# Refining a nanobody against a MobA-like NTP transferase domain

The target is a MobA-like NTP transferase domain-containing protein from Eubacteriales: MEKIVLILLAAGDSRRFNGNKLLHLFDGKPMYRYLVDEIGKLPETLFEKKIVVTQYQEIMDALGEEGYLVVENHESELGISHSIELGIRAAEAWGDCGFCFAVCDQPYLKGETVRTLVDGFLRSGKGIGCLSCQGELGNPAVFSNRYREELLALEGDVGGRRIIRRHPDDLFLCEVEDGRELVDVDVKKG

The starting binder is a nanobody: QVQLVESGGGLVQAGGSLRLSCAASGRTSSLPTMGWFRQAPGKEREIVGAISRSGGRTYYADSVRGRVTISRDYAQNTVYLQMNSLKPEDTAVYYCAALVIAIRLSQLQPNFVFYWGQGTQVTVSS

Here is the predicted structure of the unmutated complex.
């Protein structure tokens, strides 16, 4: 079965908010900690390696101590495609792997859902997998290594959704009953 | 499309000092991390230290901490390793290394290195 590297995209910059929303408290806990803690519950064999792409020192320090490879993105203004590129470049250290991209602003996402997505993707024989709830697609998204060049060709603030739209016949949908798991939370004023 | 050439190696007496140089040529403007590794006979290549592009962050392996300093000369595209208080255990081939990504410097391992130099021998006699 294809090995999967987790690439946690945590370099997001909010120009409309006073600071990094991933470090802001959400219900008493930093936003980025919700998904990270859920991933920490999963079997260590689910991912060949966990990688975090970030510009924020607090996240670097915390996740570096938790076994993540820390990849620094000091050019977050180049858009999400740059974070994707940096993550893929780092993943080359583990050979030809698939990529699971996840974002840290989904505080309701459960670790078991991530596991179900990855396991289902690997059994599906499809090259792309993502969450779905009532027709709405969401992160995380999993890509076979065969999409590596297409992922590296993304530019600006364009992410994996562009590739998903190009390849509907190669898409595994992991259905989620609780649509809150797909919700990315905006911590404006918080 | 980047070449790294080390120099400054040689034979030195225990307690002595050496300064290694790594001249970089080619498309060097996109090298966010550079460092030095070493390989003693029969041993695996190990990190000595690393420096960020800006020079604002450095890392040194515990075995050399306090005895080495990494610096950069941006006008000459050169990275230096100043080694002091040398010990026979420092005898190795020293390799300049460059990455095309910025990783946390304490996590550097040989498999992240995109460009290697050819190496320069350092021999420390007792």
């Amino acid at each position: 079965m294809e090995k999967i590297v987790l690439i946690l995209l945590a370099a997001g910059d909010s120009r409309r908010f006073n600071g990094n929303k991933l470090l802001h408290l959400f219900d008493g806990k930093p936003m980025y900690r919700y998904l990270v803690d859920e991933i920490g519950k999963l079997p260590e064999t689910l991912f060949e390696k966990k990688i975090v792409v970030t510009q924020y020192q607090e996240i670097m320090d915390a996740l570096g101590e938790e076994g993540y490879l820390v990849v620094e993105n000091h050019e977050s203004e180049l858009g999400i495609s740059h974070s994707i590129e940096l993550g893929i470049r780092a993943a080359e250290a583990w050979g030809d792997c698939g990529f699971c991209f996840a974002v840290c602003d989904q505080p309701y996402l459960k670790g078991e859902t991530v596991r179900t997505l990855v396991d289902g993707f690997l059994r599906s024989g499809k090259g792309i997998g993502c969450l779905s709830c009532q027709g709405e697609l969401g992160n995380p998204a999993v890509f076979s290594n065969r999409y590596r060049e297409e992922l590296l060709a993304l530019e600006g603030d364009v992410g994996g959704r562009r590739i998903i739209r190009r390849h509907p016949d190669d898409l595994f949908l992991c259905e989620v009953e609780d649509g809150r798991e797909l919700v990315d939370v905006d911590v404006k004023k918080g | 499309q980047v070449q790294l050439v080390e120099s400054g190696g040689g034979l030195v007496q225990a307690g002595g000092s050496l300064r290694l140089s790594c001249a970089a040529s080619g498309r060097t403007s996109s090298l966010p991390t550079m460092g030095w590794f070493r390989q003693a006979p029969g041993k695996e290549r190990e990190i000595v230290g690393a420096i960020s592009r800006s020079g604002g962050r450095t890392y040194y392996a515990d075995s050399v901490r306090g005895r080495v300093t990494i610096s950069r000369d941006y006008a000459q595209n050169t990275v230096y390793l100043q080694m002091n208080s040398l010990k026979p255990e420092d005898t190795a081939v020293y390799y300049c290394a460059a990455l095309v990504i910025a990783i946390r410097l304490s996590q550097l391992q040989p498999n992240f290195v995109f460009y290697w130099g050819q190496g320069t021998q350092v021999t420390v006699s007792s």

The site centres on a target strand, L69 to E72, with loop residues Y68 and H74 on either side. Helices flank it, one carrying M60, G64 and E65, another L86, R89, A90, E92, A93 and W94. Every structure and binding outcome described here is computed, and none is measured. Numbering is sequential along each chain, with no antibody scheme applied.

The nanobody engages mainly through CDR3. Its A102 and R104 pair backbone to backbone with target E72 and V70, while I101, I103, Q107, N111 and F112 rest against the strand and the second helix. Two salt bridges join binder R104 to target E65, and R57 in CDR2 to target E72. Each variant is built on the incumbent, the best design so far, and judged against it.

## 1. Position 102

When A to H at position 102 is introduced, predicted binding is greatly weakened. The alanine hydrogen-bonds to target E72 through its backbone, whereas the histidine variant has no reliable pose. Histidine could in principle make that same bond, so the imidazole may be awkward to fit beside the strand.

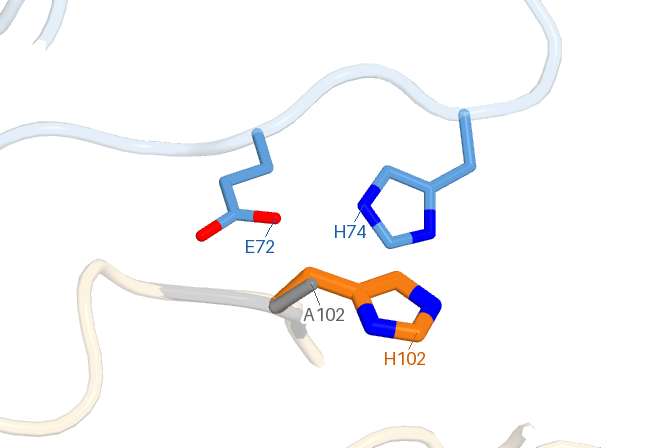
A to H at binder position 102 near target E72 and H74, with the old side chain gray, the new one orange and target residues blue. In every panel, a dashed line is a polar contact in that particular model; some don't hold up in repeat predictions, and the text doesn't count them.

## 2. Position 107

Q to S at position 107 leaves the nanobody a much weaker binder in the prediction. Glutamine hydrogen-bonds to the backbone of target Y68 and V70 and lies against L69. Serine is probably too short to do this, and the variant cannot be placed with confidence.

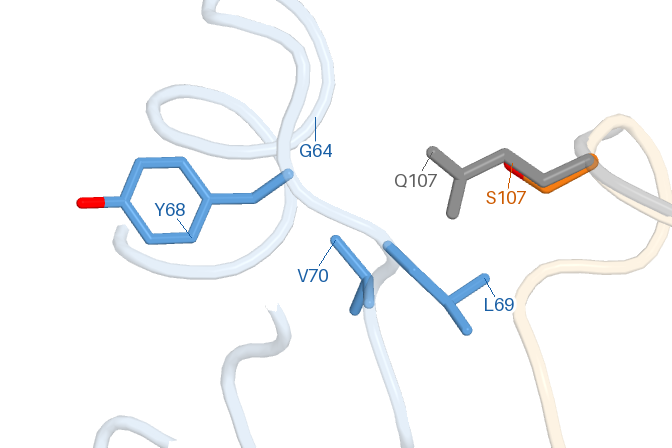
Q to S at binder position 107, with target G64, Y68, L69 and V70.

## 3. Position 103

For I to W at position 103, the computed verdict is strongly unfavorable. Isoleucine sits against target L69, between the two binder residues that pair with the strand. No dependable pose emerges with tryptophan, whose bulk may disturb that pairing.

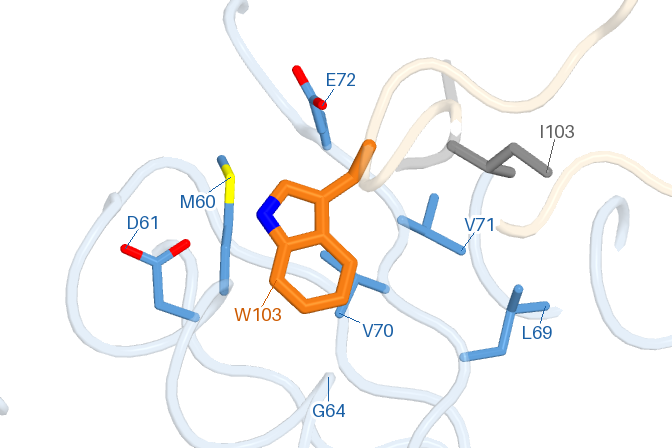
I to W at binder position 103, laid onto the earlier design's pose, with target M60 and L69 to E72.

## 4. Position 107

Q to R at position 107 renders the nanobody far less potent in modelled binding. The pose is again uncertain. Arginine has ample reach, but its guanidinium only donates hydrogen bonds, while glutamine's amide can both donate and accept, a likely advantage against the backbone of target Y68 and V70.

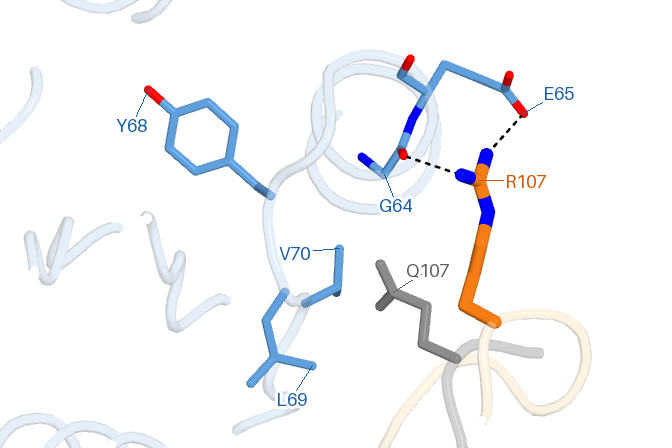
Q to R at binder position 107, with target E65, Y68, L69 and V70.

## 5. Positions 103 and 107

With I to W at position 103 and Q to W at position 107, the nanobody is predicted to bind less tightly. Both original residues touch target L69, and the glutamine adds its hydrogen bonds. The two indoles yield no trustworthy pose, so extra hydrophobic surface seems a poor substitute.

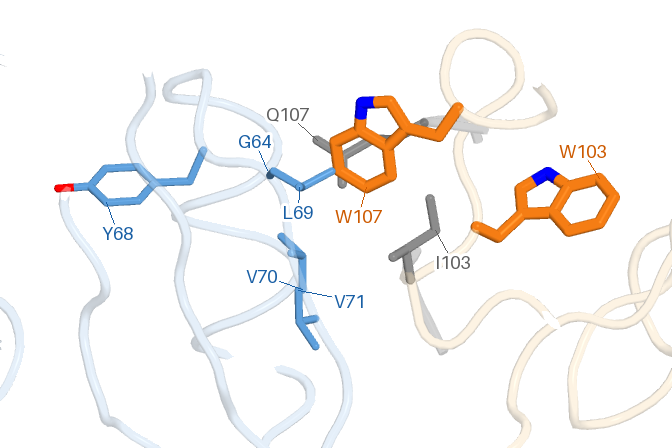
Tryptophans at binder positions 103 and 107, with target Y68 to V71.

## 6. Positions 57 and 102

In silico, R to S at position 57 with A to L at position 102 looks like a downgrade. Serine cannot reproduce the arginine's salt bridge to target E72, and its hydrogen bond to target Q57 is also in doubt. That is a plausible cause, but without a convincing pose or separate variants, neither change can be blamed alone.

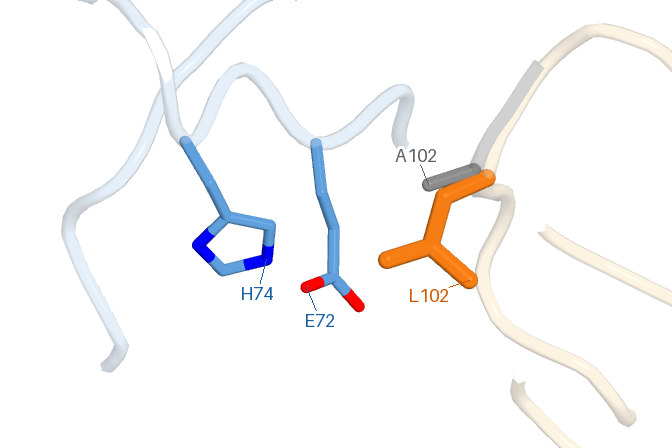
A to L at binder position 102, with target E72 and H74.

## 7. Position 114

When F to H at position 114 enters CDR3, predicted binding improves greatly, and this variant becomes the incumbent. Phenylalanine has no consistent target contact, while histidine grazes target R89 and E92. A polar ring may suit these charged neighbours better, though such light contact hardly explains the size of the gain.

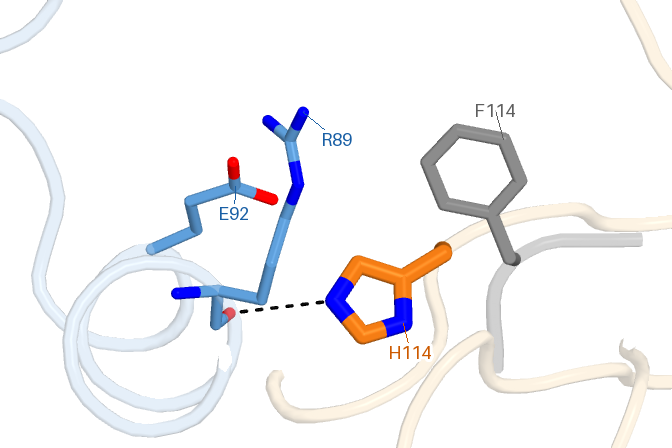
F to H at binder position 114, with target R89 and E92.

## 8. Position 103

I to L at position 103 makes for a much weaker binder, as modelled. Isoleucine's firm contact with target L69 gives way to glancing contacts from L69 to E72. These side chains are isomers, so shape seems to matter, perhaps because β-branching favours an extended backbone.

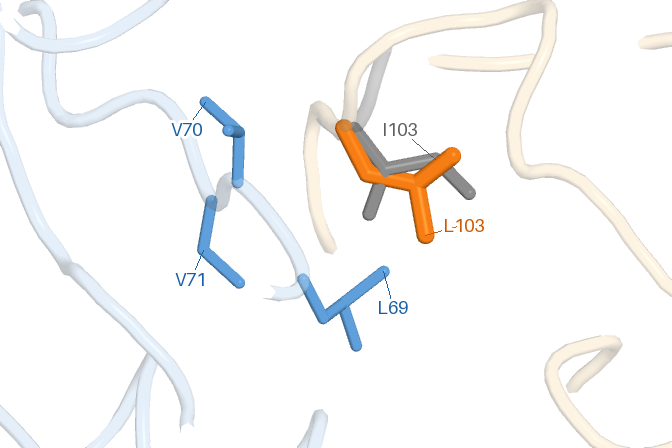
I to L at binder position 103, with target L69, V70 and V71.

## 9. Position 103

The predicted verdict on I to Y at position 103 is unfavorable. Tyrosine keeps the contact with target L69 and also reaches V71 and A90. The contacts do not explain the loss, but they show that touching more of the target need not help.

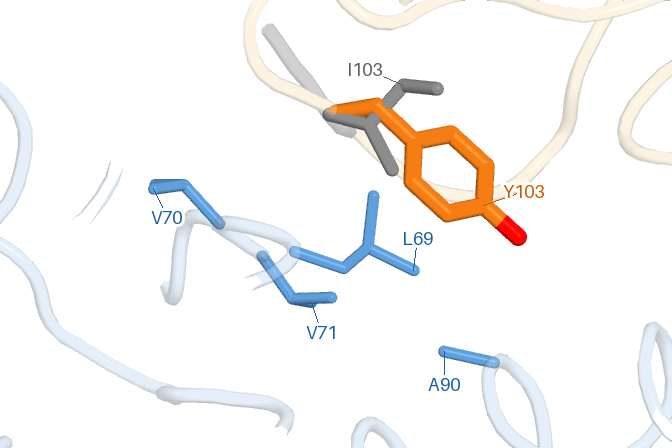
I to Y at binder position 103, with target L69, V70, V71 and A90.

## 10. Positions 101 and 112

Together, I to R at position 101 and F to Y at position 112 sharply reduce computed binding potency. The isoleucine rests on target L86, R89 and A90, and the phenylalanine on L69, A93 and W94. No reliable pose survives. Both changes bring polar groups to largely hydrophobic surfaces, and the arginine may also be repelled by target R89.

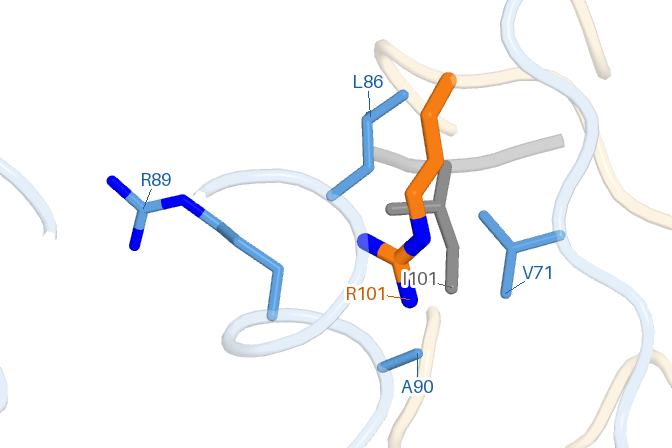
I to R at binder position 101, with target V71, L86, R89 and A90.

## 11. Position 102

With A to T at position 102, the nanobody is expected to bind about as tightly as before. Threonine retains the backbone bond to target E72 and adds some packing against it. A modestly larger side chain apparently fits, but the incumbent keeps alanine.

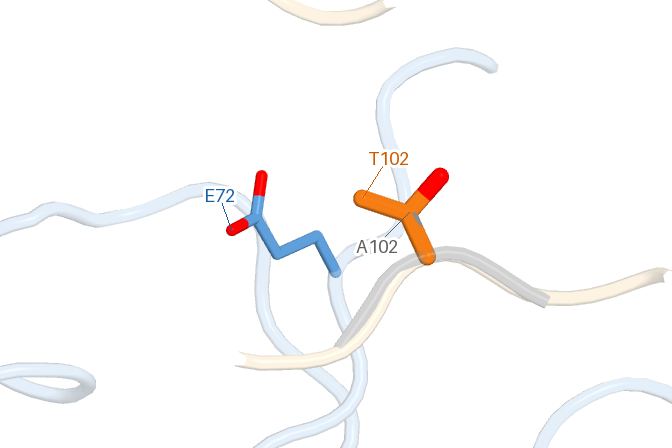
A to T at binder position 102, with target E72.

## 12. Positions 111 and 114

Computationally, N to F at position 111 with H to W at position 114 is a large downgrade. In the incumbent, the asparagine hydrogen-bonds to the backbone of target A93, whereas phenylalanine only leans on that residue. Tryptophan still brushes target E92 but loses histidine's touch on R89. Either loss could matter, and both suggest that this helix end prefers smaller polar partners.

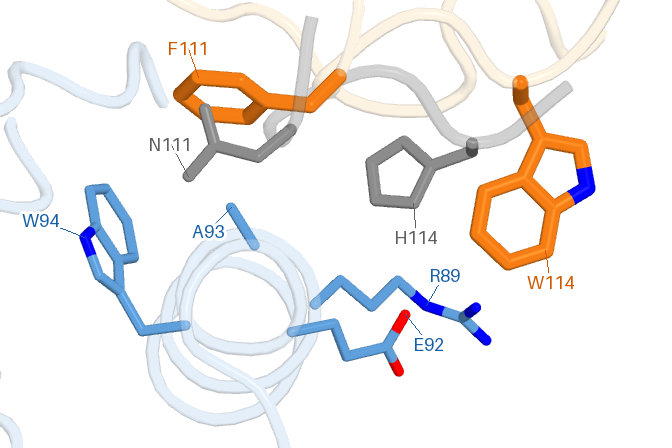
N to F at binder position 111 and H to W at 114, with target R89, E92, A93 and W94.

## 13. Position 103

When I to R at position 103 is introduced, modelled binding falls steeply and the pose becomes uncertain. A long, charged side chain is presumably a poor replacement for isoleucine against the hydrocarbon of target L69.

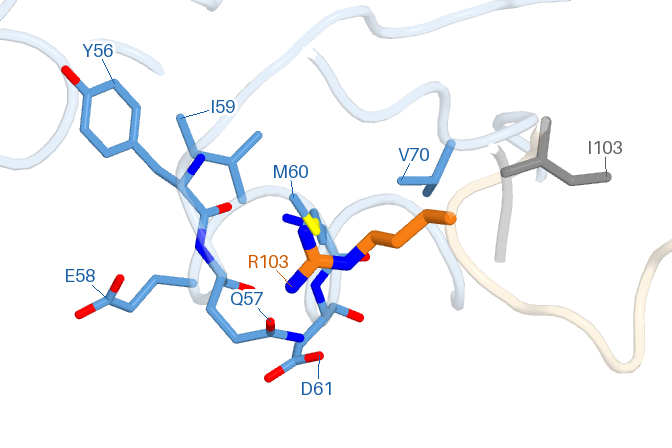
I to R at binder position 103, laid onto the earlier design's pose, with target Y56 to D61 and V70.

## 14. Positions 55 and 102

G to S at position 55 and A to L at position 102 give a stronger predicted binder, and both are carried forward. Position 55, in CDR2, makes no lasting target contact with either residue. Leucine keeps the backbone bond to target E72 and packs against that residue.

Threonine also gains such packing without benefit, so it cannot be the whole story, and the serine may act indirectly. Leucine is evidently tolerated here, which points toward the loss of binder R57 as the problem in variant 6, although the background differs.

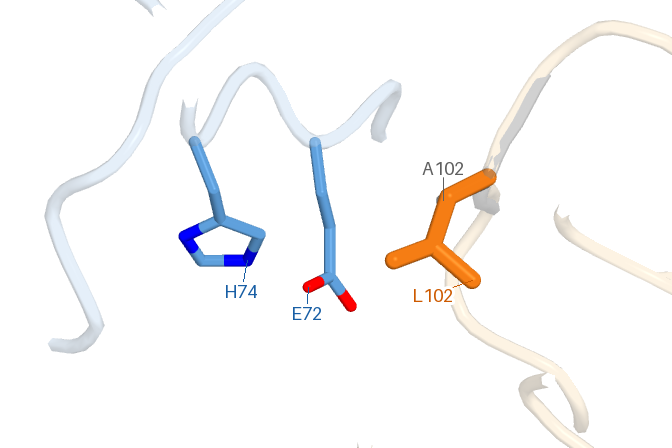
A to L at binder position 102, with target E72 and H74.

## 15. Positions 111 and 112

For N to W at position 111 with F to L at position 112, the computed verdict is neutral, and the incumbent stands. Tryptophan gives up the hydrogen bond to target A93 and only skims A93 and W94. Leucine holds target L69 and W94 but loses A93. Binder H114 also loses a hydrogen bond to target E92 that is present in the incumbent. The contacts do not explain why these losses cost so little.

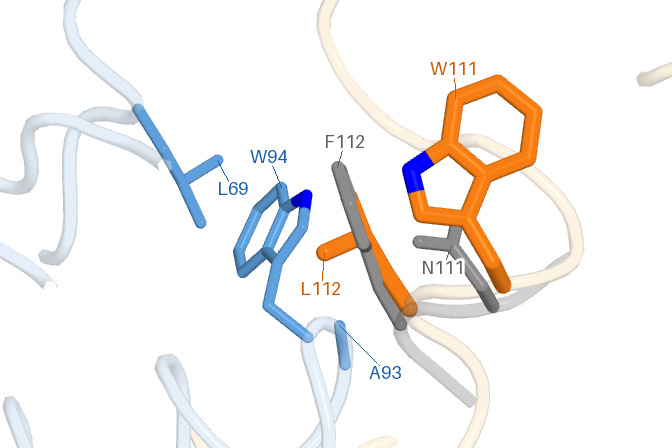
N to W at binder position 111 and F to L at 112, with target L69, A93 and W94.

## 16. Positions 57 and 102

R to N at position 57 and L to W at position 102 render the nanobody far less potent in predicted binding. Asparagine loses the salt bridge to target E72 and finds no stable substitute. Tryptophan keeps the backbone bond and extends its packing from E72 to H74, but binder I103 and R104 lose their packing on target L69 and V70. The ring may be shifting the loop, though its effect cannot be separated from that of the missing charge.

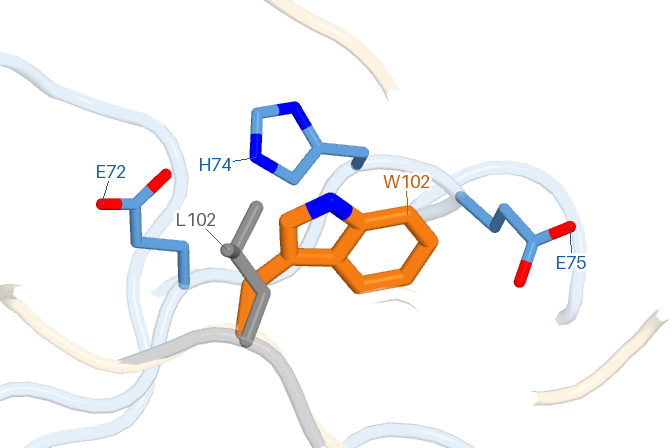
L to W at binder position 102, with target E72, H74 and E75.

## 17. Positions 101 and 112

With I to V at position 101 and F to L at position 112, the nanobody is predicted to bind more tightly, and both changes are kept. In the incumbent, the isoleucine contacts target V71, L86, R89 and A90, of which valine retains only L86. Leucine preserves the phenylalanine's contacts with L69, A93 and W94, and binder N111 gains packing on A93. Smaller hydrophobic residues may let the loop settle closer to the helix, but neither change is tested alone.

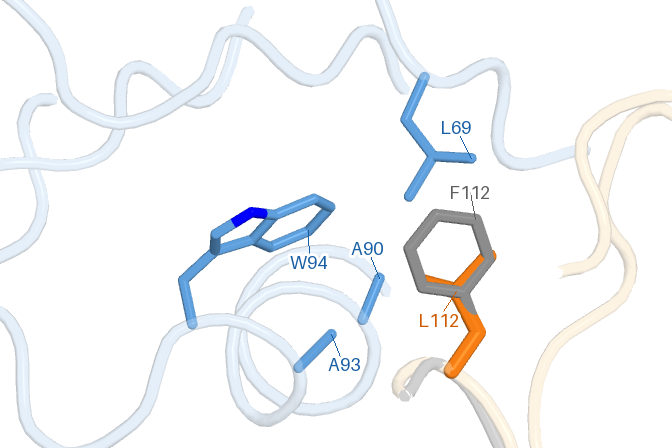
F to L at binder position 112, with target L69, A90, A93 and W94.

## What this target wants

The best design is variant 17, which has a confidently modelled interface and far better predicted binding than the start. It carries G to S at position 55, I to V at 101, A to L at 102, F to L at 112 and F to H at 114.

Its sequence is: QVQLVESGGGLVQAGGSLRLSCAASGRTSSLPTMGWFRQAPGKEREIVGAISRSSGRTYYADSVRGRVTISRDYAQNTVYLQMNSLKPEDTAVYYCAALVVLIRLSQLQPNLVHYWGQGTQVTVSS

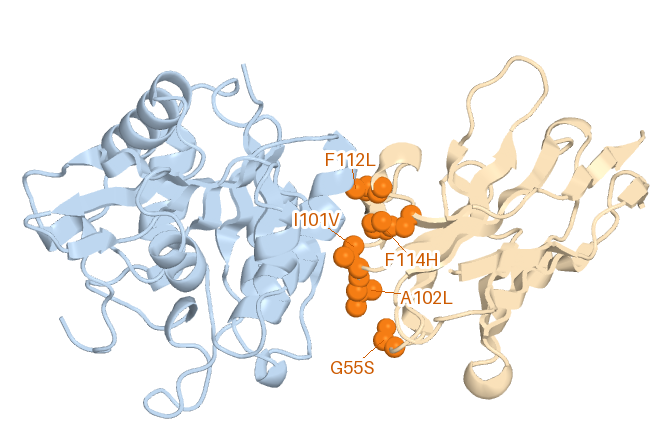
The final complex, with the target pale blue, the binder pale orange and the side chains that differ from the start as orange spheres.

The predictions favor a CDR3 that pairs with the target strand, binder 102 with E72 and binder 104 with V70. They favor isoleucine at 103 over every alternative tried, and glutamine at 107 to bond with the backbone of target Y68 and V70. Position 102 accepts alanine, threonine or leucine. Arginines at binder 57 and 104 meet target E72 and E65, though 57 is only changed alongside 102, and 104 is never varied.

Along the helix, the favored design places compact hydrophobic residues at binder 101, against target L86, and at 112, against L69, A93 and W94, with binder V100 resting on target R89. Polar residues take the helix end. Binder N111 bonds to the backbone of A93, though it appears replaceable. Histidine at 114, the one change that helps on its own, finishes hydrogen-bonded to target E92 and the backbone of R89.

The predictions argue against rings at binder 102, 103 or 107, against new charges on the hydrophobic contacts, and against giving up the arginine at 57.